# Side-chain replacements in a minibinder for a DUF6314 protein

The starting design is an 89-residue minibinder set against a DUF6314 domain-containing protein from Chishuiella changwenlii. All structures and effects on binding described here come from computational prediction, not laboratory measurement.

Target sequence: MYTNKPILSFLLGDWTIYREIYSDELLSGQAEGYVTFEESESNSLSYTEKGETYFFDIKKLIPFQKKFLYEFSLDTLTVYFADGVDNGKIYQHYALEDFQNKKVESSEKHFCGNDIYQSYYVIKSDEEFFMKTIINGPKKNFIIDTLFEKVI

Starting design: DRYALYKGIRRVLEEEVPEEVERALAEAARRGEAVFVKEASLEVEGVRYTLRPFADVQDGRRFVLVEARDVKTGEVLPKVALIIPPKKN

The binder lies against the target's strands. Its first helix presents R2, Y3, Y6, K7 and R10 to a mixture of acidic and hydrophobic side chains. Its strands cover target Y54 and L61, while the backbones of binder A81 and I83 hydrogen-bond to target Q30 and E32, respectively.

## Trial 1

Problem: In the binder's first helix, Y3 packs against target Y18, F130 and L147, and R10 forms a salt bridge with target E32. Briefly, what do Y3F and R10V do to binding?

Solution: They are predicted to impair it. F3 keeps the packing and adds target D145, but V10 makes no lasting contact. The lost salt bridge is the likelier cause, though the replacements are not tested separately.

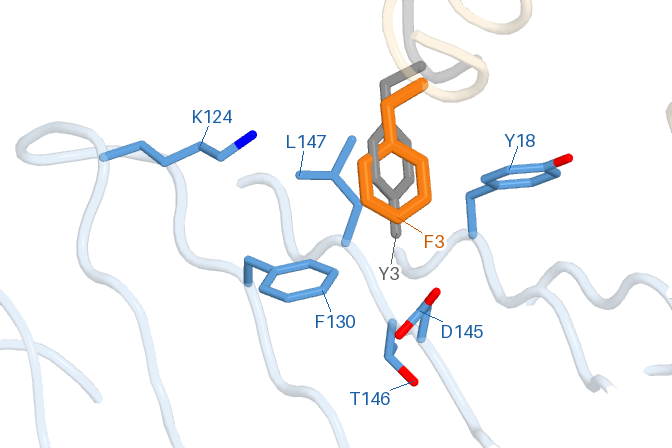
Y3F near target Y18, F130, D145 and L147, with the old side chain gray, the new one orange and target residues blue. In every panel, a dashed line is a polar contact in that particular model; the text goes by what most predictions agree on, which may be fewer bonds.

## Trial 2

Problem: Binder Y3 rests on target Y18, F130 and L147, while V80 in strand 4 grazes target Q30. True or false: Y3I with V80L would boost affinity?

Solution: False; predicted affinity stays about level. I3 retains only target F130, and L80 brushes target Y18 and Q30. Position 3 appears not to require an aromatic ring.

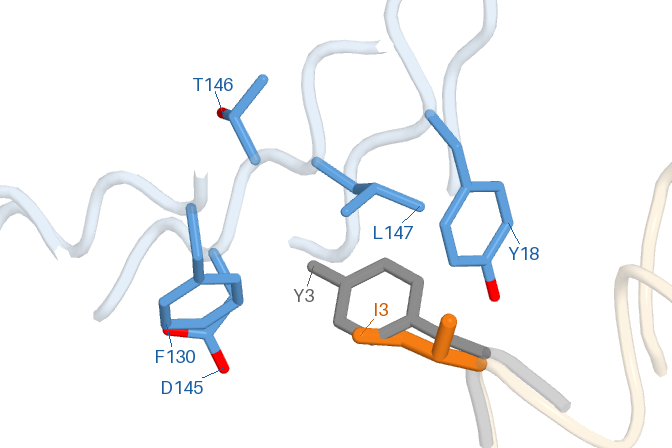
Y3I beside target Y18, F130 and L147.

## Trial 3

Problem: Binder R2 forms a salt bridge with target E20, and loop residue I83 packs against target E32 and L61. Is binding gained or reduced with R2K and I83K?

Solution: Neither; predicted binding is essentially unchanged. K2 bridges to target E20 and D145 and hydrogen-bonds to target Y22. K83 keeps its backbone bond and trades the old packing for a salt bridge with target E52. Both lysines plausibly suit their acidic surroundings.

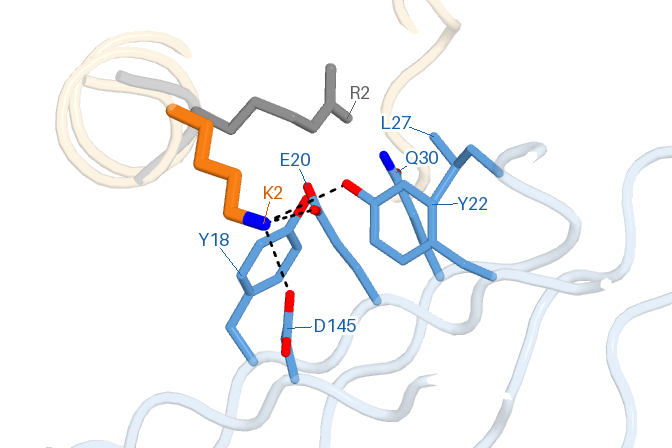
R2K among target E20, Y22 and D145.

## Trial 4

Problem: Binder Q58, in strand 2, hydrogen-bonds to the backbone of target K59 and L61, while L65 in strand 3 rests on target Y54. Would you expect Q58K and L65M to help the binder engage?

Solution: No, they are predicted to hinder engagement. M65 adds target F56, but K58 loses both hydrogen bonds and only skims target K59. Lysine cannot both donate and accept hydrogen bonds as glutamine does, which may matter here, though M65 could also contribute.

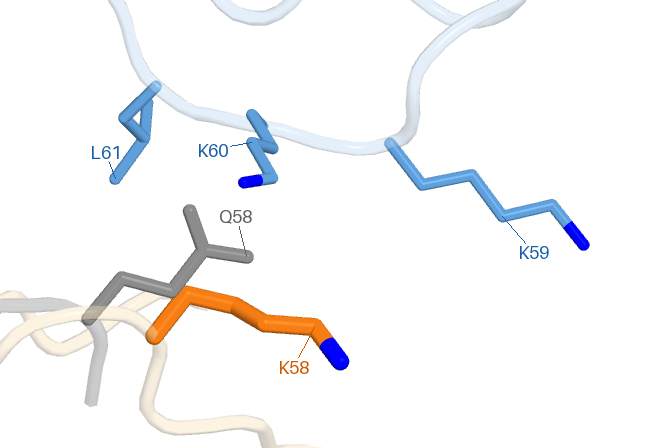
Q58K beside target K59, K60 and L61.

## Trial 5

Problem: Binder R2 pairs with target E20. Its helix neighbor Y6 packs against target Y18 and E32, hydrogen-bonding to the latter. Is the R2Y, Y6I variant affinity-enhancing, affinity-reducing or neutral?

Solution: Strongly affinity-reducing, by prediction. Y2 touches target E20 without a salt bridge, I6 keeps only target Y18, and binder I83 stops packing against target E32. Removing polar partners from both glutamates probably explains the drop.

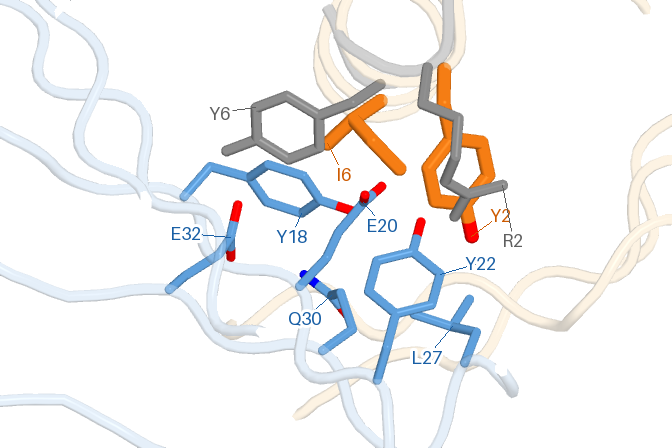
R2Y and Y6I near target Y18, E20 and E32.

## Trial 6

Problem: In binder strand 3, R61 forms a salt bridge with target E52 and packs against target L61 and P63, while F63 covers target Y54 and L61. How would R61M and F63V affect complex formation?

Solution: They are predicted to leave it about the same. M61 settles against target Y54, K60 and L61, and V63 keeps target Y54. The salt bridge disappears, along with the hydrogen bonds from binder Q58 and I83. New packing, including binder A81 against target F56, may compensate.

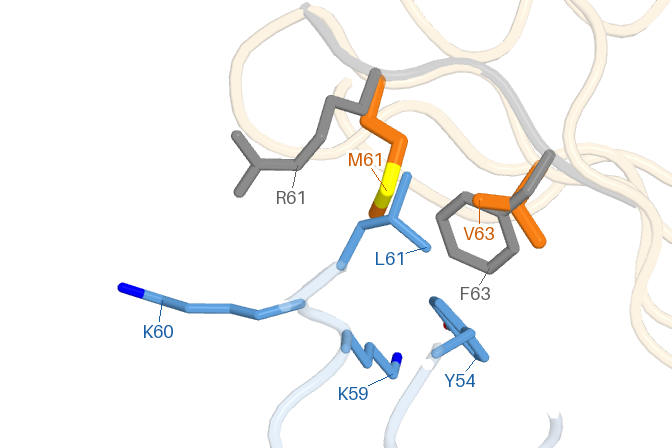
R61M and F63V near target Y54, K60 and L61, with the old binder laid onto the new pose.

## Trial 7

Problem: Binder R2 and R10 form salt bridges with target E20 and E32, respectively. Briefly, what do R2M and R10L do to binding?

Solution: The prediction is that they impair it. M2 still lies against target E20, but L10 finds no steady partner. Neither can offer a positive charge, the likely shortcoming beside these glutamates.

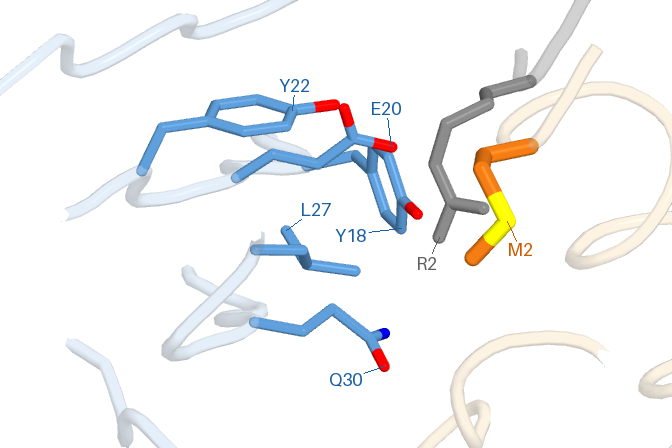
R2M near target Y18, E20 and Y22.

## Trial 8

Problem: Binder R2 pairs with target E20, and binder R61 with target E52. True or false: R2Y with R61Y would boost affinity?

Solution: False; predicted affinity falls sharply. Y2 packs against target E20 and L27 and makes a backbone hydrogen bond with that glutamate. Y61 touches target E52 and L61. Both salt bridges are gone, but trial 6 tolerates losing the second, so suspicion falls mainly on position 2.

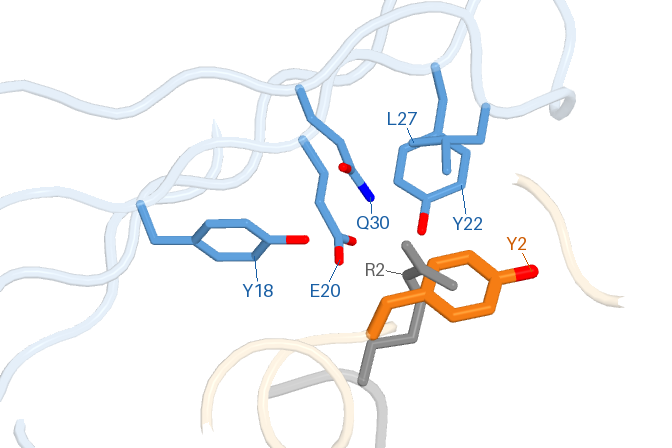
R2Y beside target E20, Y22 and L27.

## Trial 9

Problem: Binder Y3 contacts target Y18, F130 and L147, and binder I83 packs against target E32 and L61. Is binding gained or reduced with Y3L and I83A?

Solution: Neither; computed binding hardly changes. L3 keeps target Y18 and L147, while A83 retains only its backbone bond to target E32. An aliphatic side chain again seems adequate at position 3, and the packing at 83 looks dispensable.

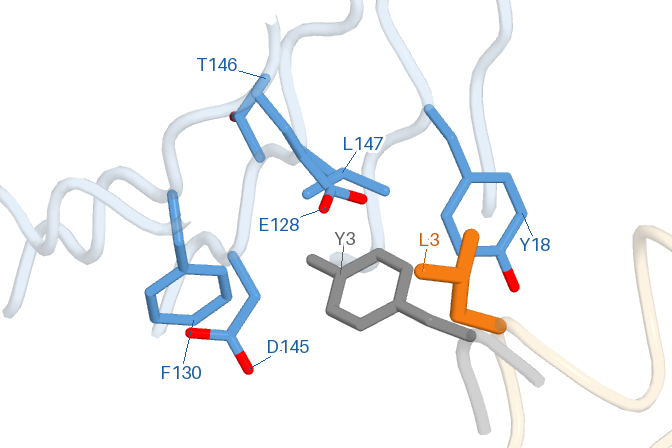
Y3L near target Y18, F130 and L147.

## Trial 10

Problem: Binder L65 rests on target Y54, and binder I83 on target E32 and L61. Would you expect L65M and I83F to help engagement?

Solution: No, the prediction has them hindering it. M65 again adds target F56, while F83 exchanges target L61 for E52. A ring may sit poorly between two glutamates, but L65M also appears in the setback of trial 4, so either could be responsible.

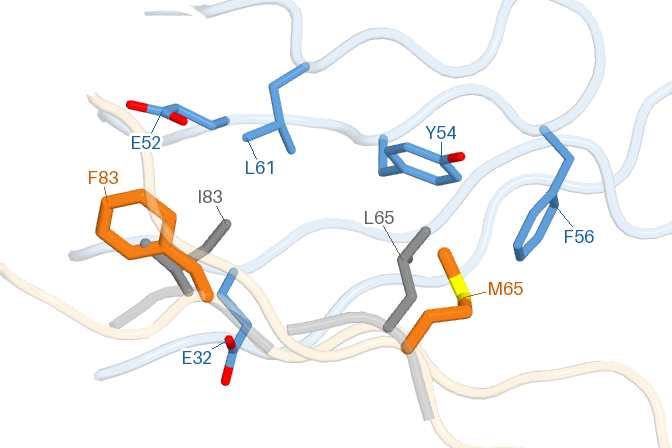
I83F and L65M with target E32, E52, Y54, F56 and L61.

## Trial 11

Problem: Binder R2 forms a salt bridge with target E20, and binder L65 packs against target Y54. Is the R2A, L65E variant affinity-enhancing, affinity-reducing or neutral?

Solution: It is predicted to be strongly affinity-reducing. A2 scarcely reaches target E20, and E65 remains against target Y54. Losing a charge pair while placing a carboxylate against an aromatic ring plausibly costs at both sites.

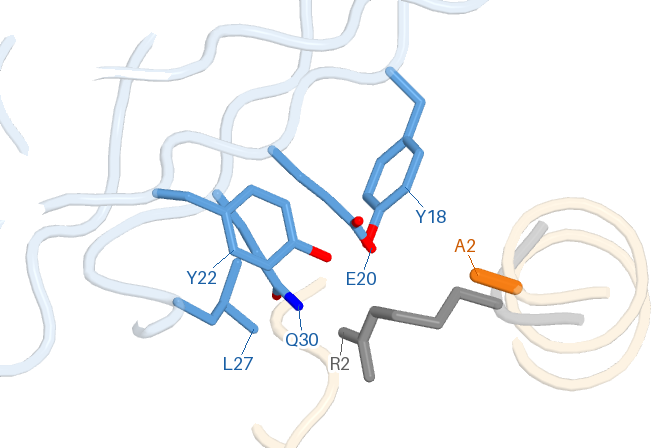
R2A near target Y18, E20 and Y22.

## Trial 12

Problem: Binder A29, in the first helix, has no steady target contact. A81, in strand 4, touches target Y54 and bonds to target Q30 through its backbone. How would A29K and A81L affect complex formation?

Solution: Complex formation is predicted to be favored, and both replacements carry forward in the best design so far. L81 keeps the backbone bond and packs against target Q30, A31, Y54 and L61. Binder K79 gains a backbone bond to target Q30, while K29 makes no lasting contact. Leucine probably fills space that alanine leaves empty, although its effect is not isolated.

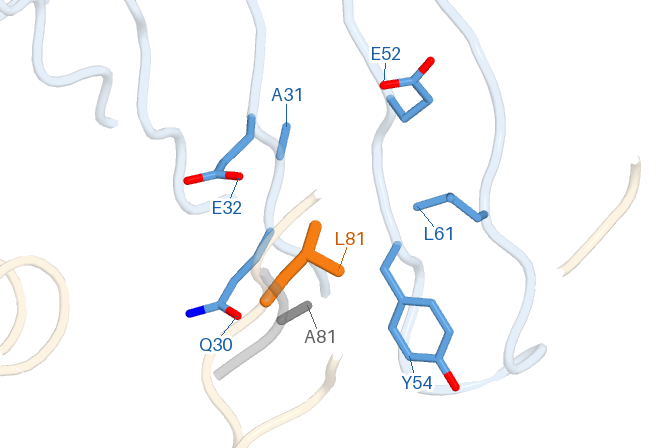
A81L among target Q30, A31, Y54 and L61.

## Trial 13

Problem: In the best design so far, F63 and L81 both cover target Y54 and L61, with L81 also touching target Q30 and A31. Briefly, what do F63R and L81Y do to binding?

Solution: They impair predicted binding severely. R63 packs only against target L61, Y81 only against target Y54, and binder Q58 loses its hydrogen bonds. A charge and a bulky ring likely disrupt this close hydrophobic fit.

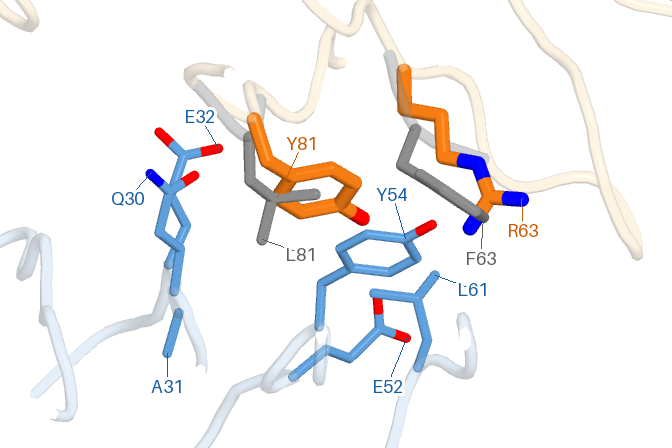
L81Y and F63R near target Q30, A31, Y54 and L61.

## Trial 14

Problem: Binder Y3 lies on target Y18, F130 and L147, and binder L65 on target Y54. True or false: Y3D with L65E would boost affinity?

Solution: False; predicted affinity goes down. D3 gains a salt bridge with target K124 but keeps only L147 of its old partners. E65 still touches target Y54, while binder L81 loses target A31 and L61. Acids seem poorly matched to these hydrophobic patches.

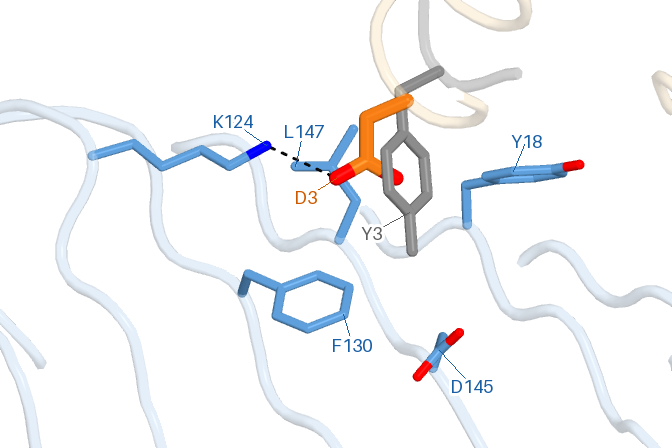
D3 replacing binder Y3, beside target Y18, K124, F130 and L147.

## Trial 15

Problem: Binder V80 grazes target Q30, and binder I83 packs against target E32 and L61. Is binding gained or reduced with V80I and I83H?

Solution: Reduced, according to the prediction. I80 brushes target Y18 and Q30, and H83 keeps only its backbone bond. Binder K79 loses its bond to target Q30, and binder L81 loses target A31. Since A83 is tolerated without packing, a ring that disturbs its neighbors is a possible cause.

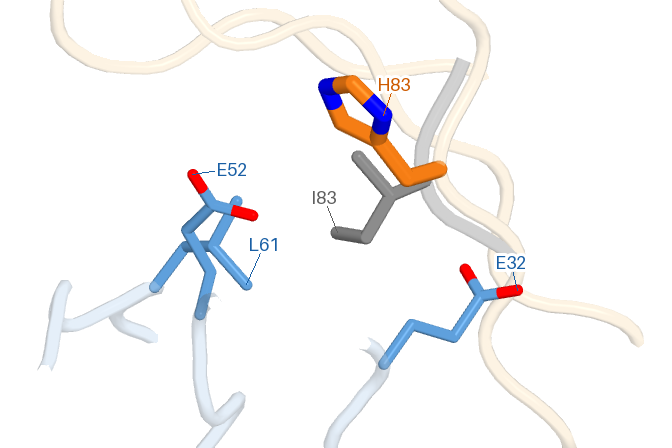
I83H near target E32, E52 and L61.

## Trial 16

Problem: Neither binder P53, in strand 2, nor I84, in a loop, has a steady target contact. Would you expect P53L and I84P to help engagement?

Solution: Yes, they are predicted to help, and both are kept. Neither new residue makes a lasting target contact. Elsewhere, binder R2 gains a salt bridge with target D145, and binder R61 loses packing against target E52. The contacts do not clearly explain the gain; leucine may regularize the strand while proline stiffens the loop.

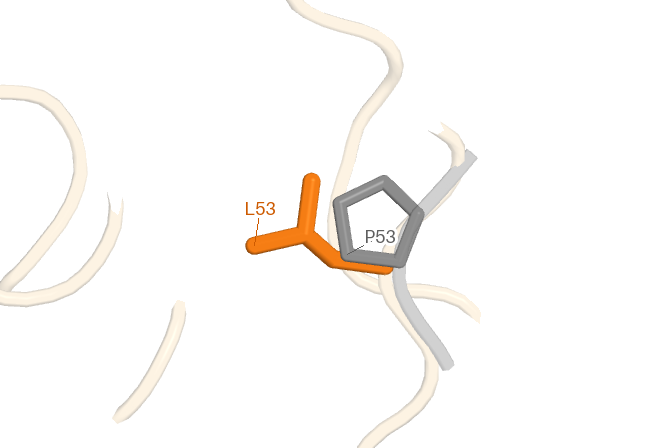
P53L, with no target residue close enough to be drawn.

## What the target wants

The best design overall carries A29K, P53L, A81L and I84P. It is predicted to bind better than the starting design, with a confidently modelled interface.

Final design: DRYALYKGIRRVLEEEVPEEVERALAEAKRRGEAVFVKEASLEVEGVRYTLRLFADVQDGRRFVLVEARDVKTGEVLPKVLLIPPPKKN

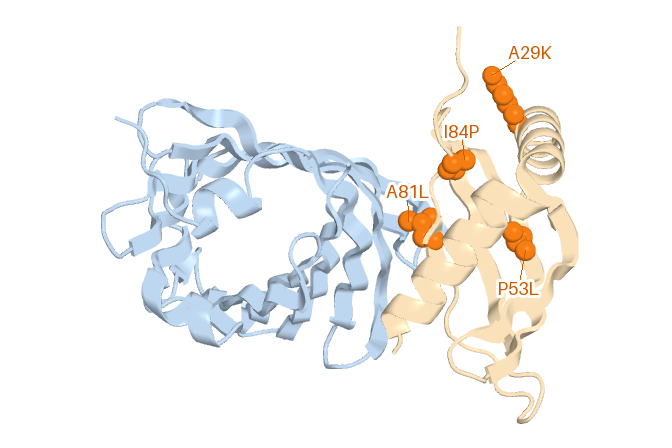
The final complex, with the target pale blue, the binder pale orange and side chains that differ from the start as orange spheres.

Along the binder's helix, the predictions favor arginine or lysine at position 2, facing target E20 and D145, and a hydrophobic residue at 3. Binder Y6 supplies a hydrogen bond to target E32, and the untested K7 pairs with target E128 and E149. Both variants lacking binder R10 fare worse, although its salt bridge is absent from the final model.

Along the binder's strands, the predictions favor hydrophobic cover for target Y54 and L61, provided by F63, L65 and L81. Binder Q58 and R61 add polar contacts that one repacked variant does without, while the backbone at 79, 81 and 83 bonds to target Q30 and E32.

Since every trial pairs two replacements, individual assignments remain inferences. With that caveat, the predictions favor avoiding uncharged residues at binder positions 2 and 10, charges at 3, 63 and 65, methionine at 65, and aromatic rings at 81 and 83.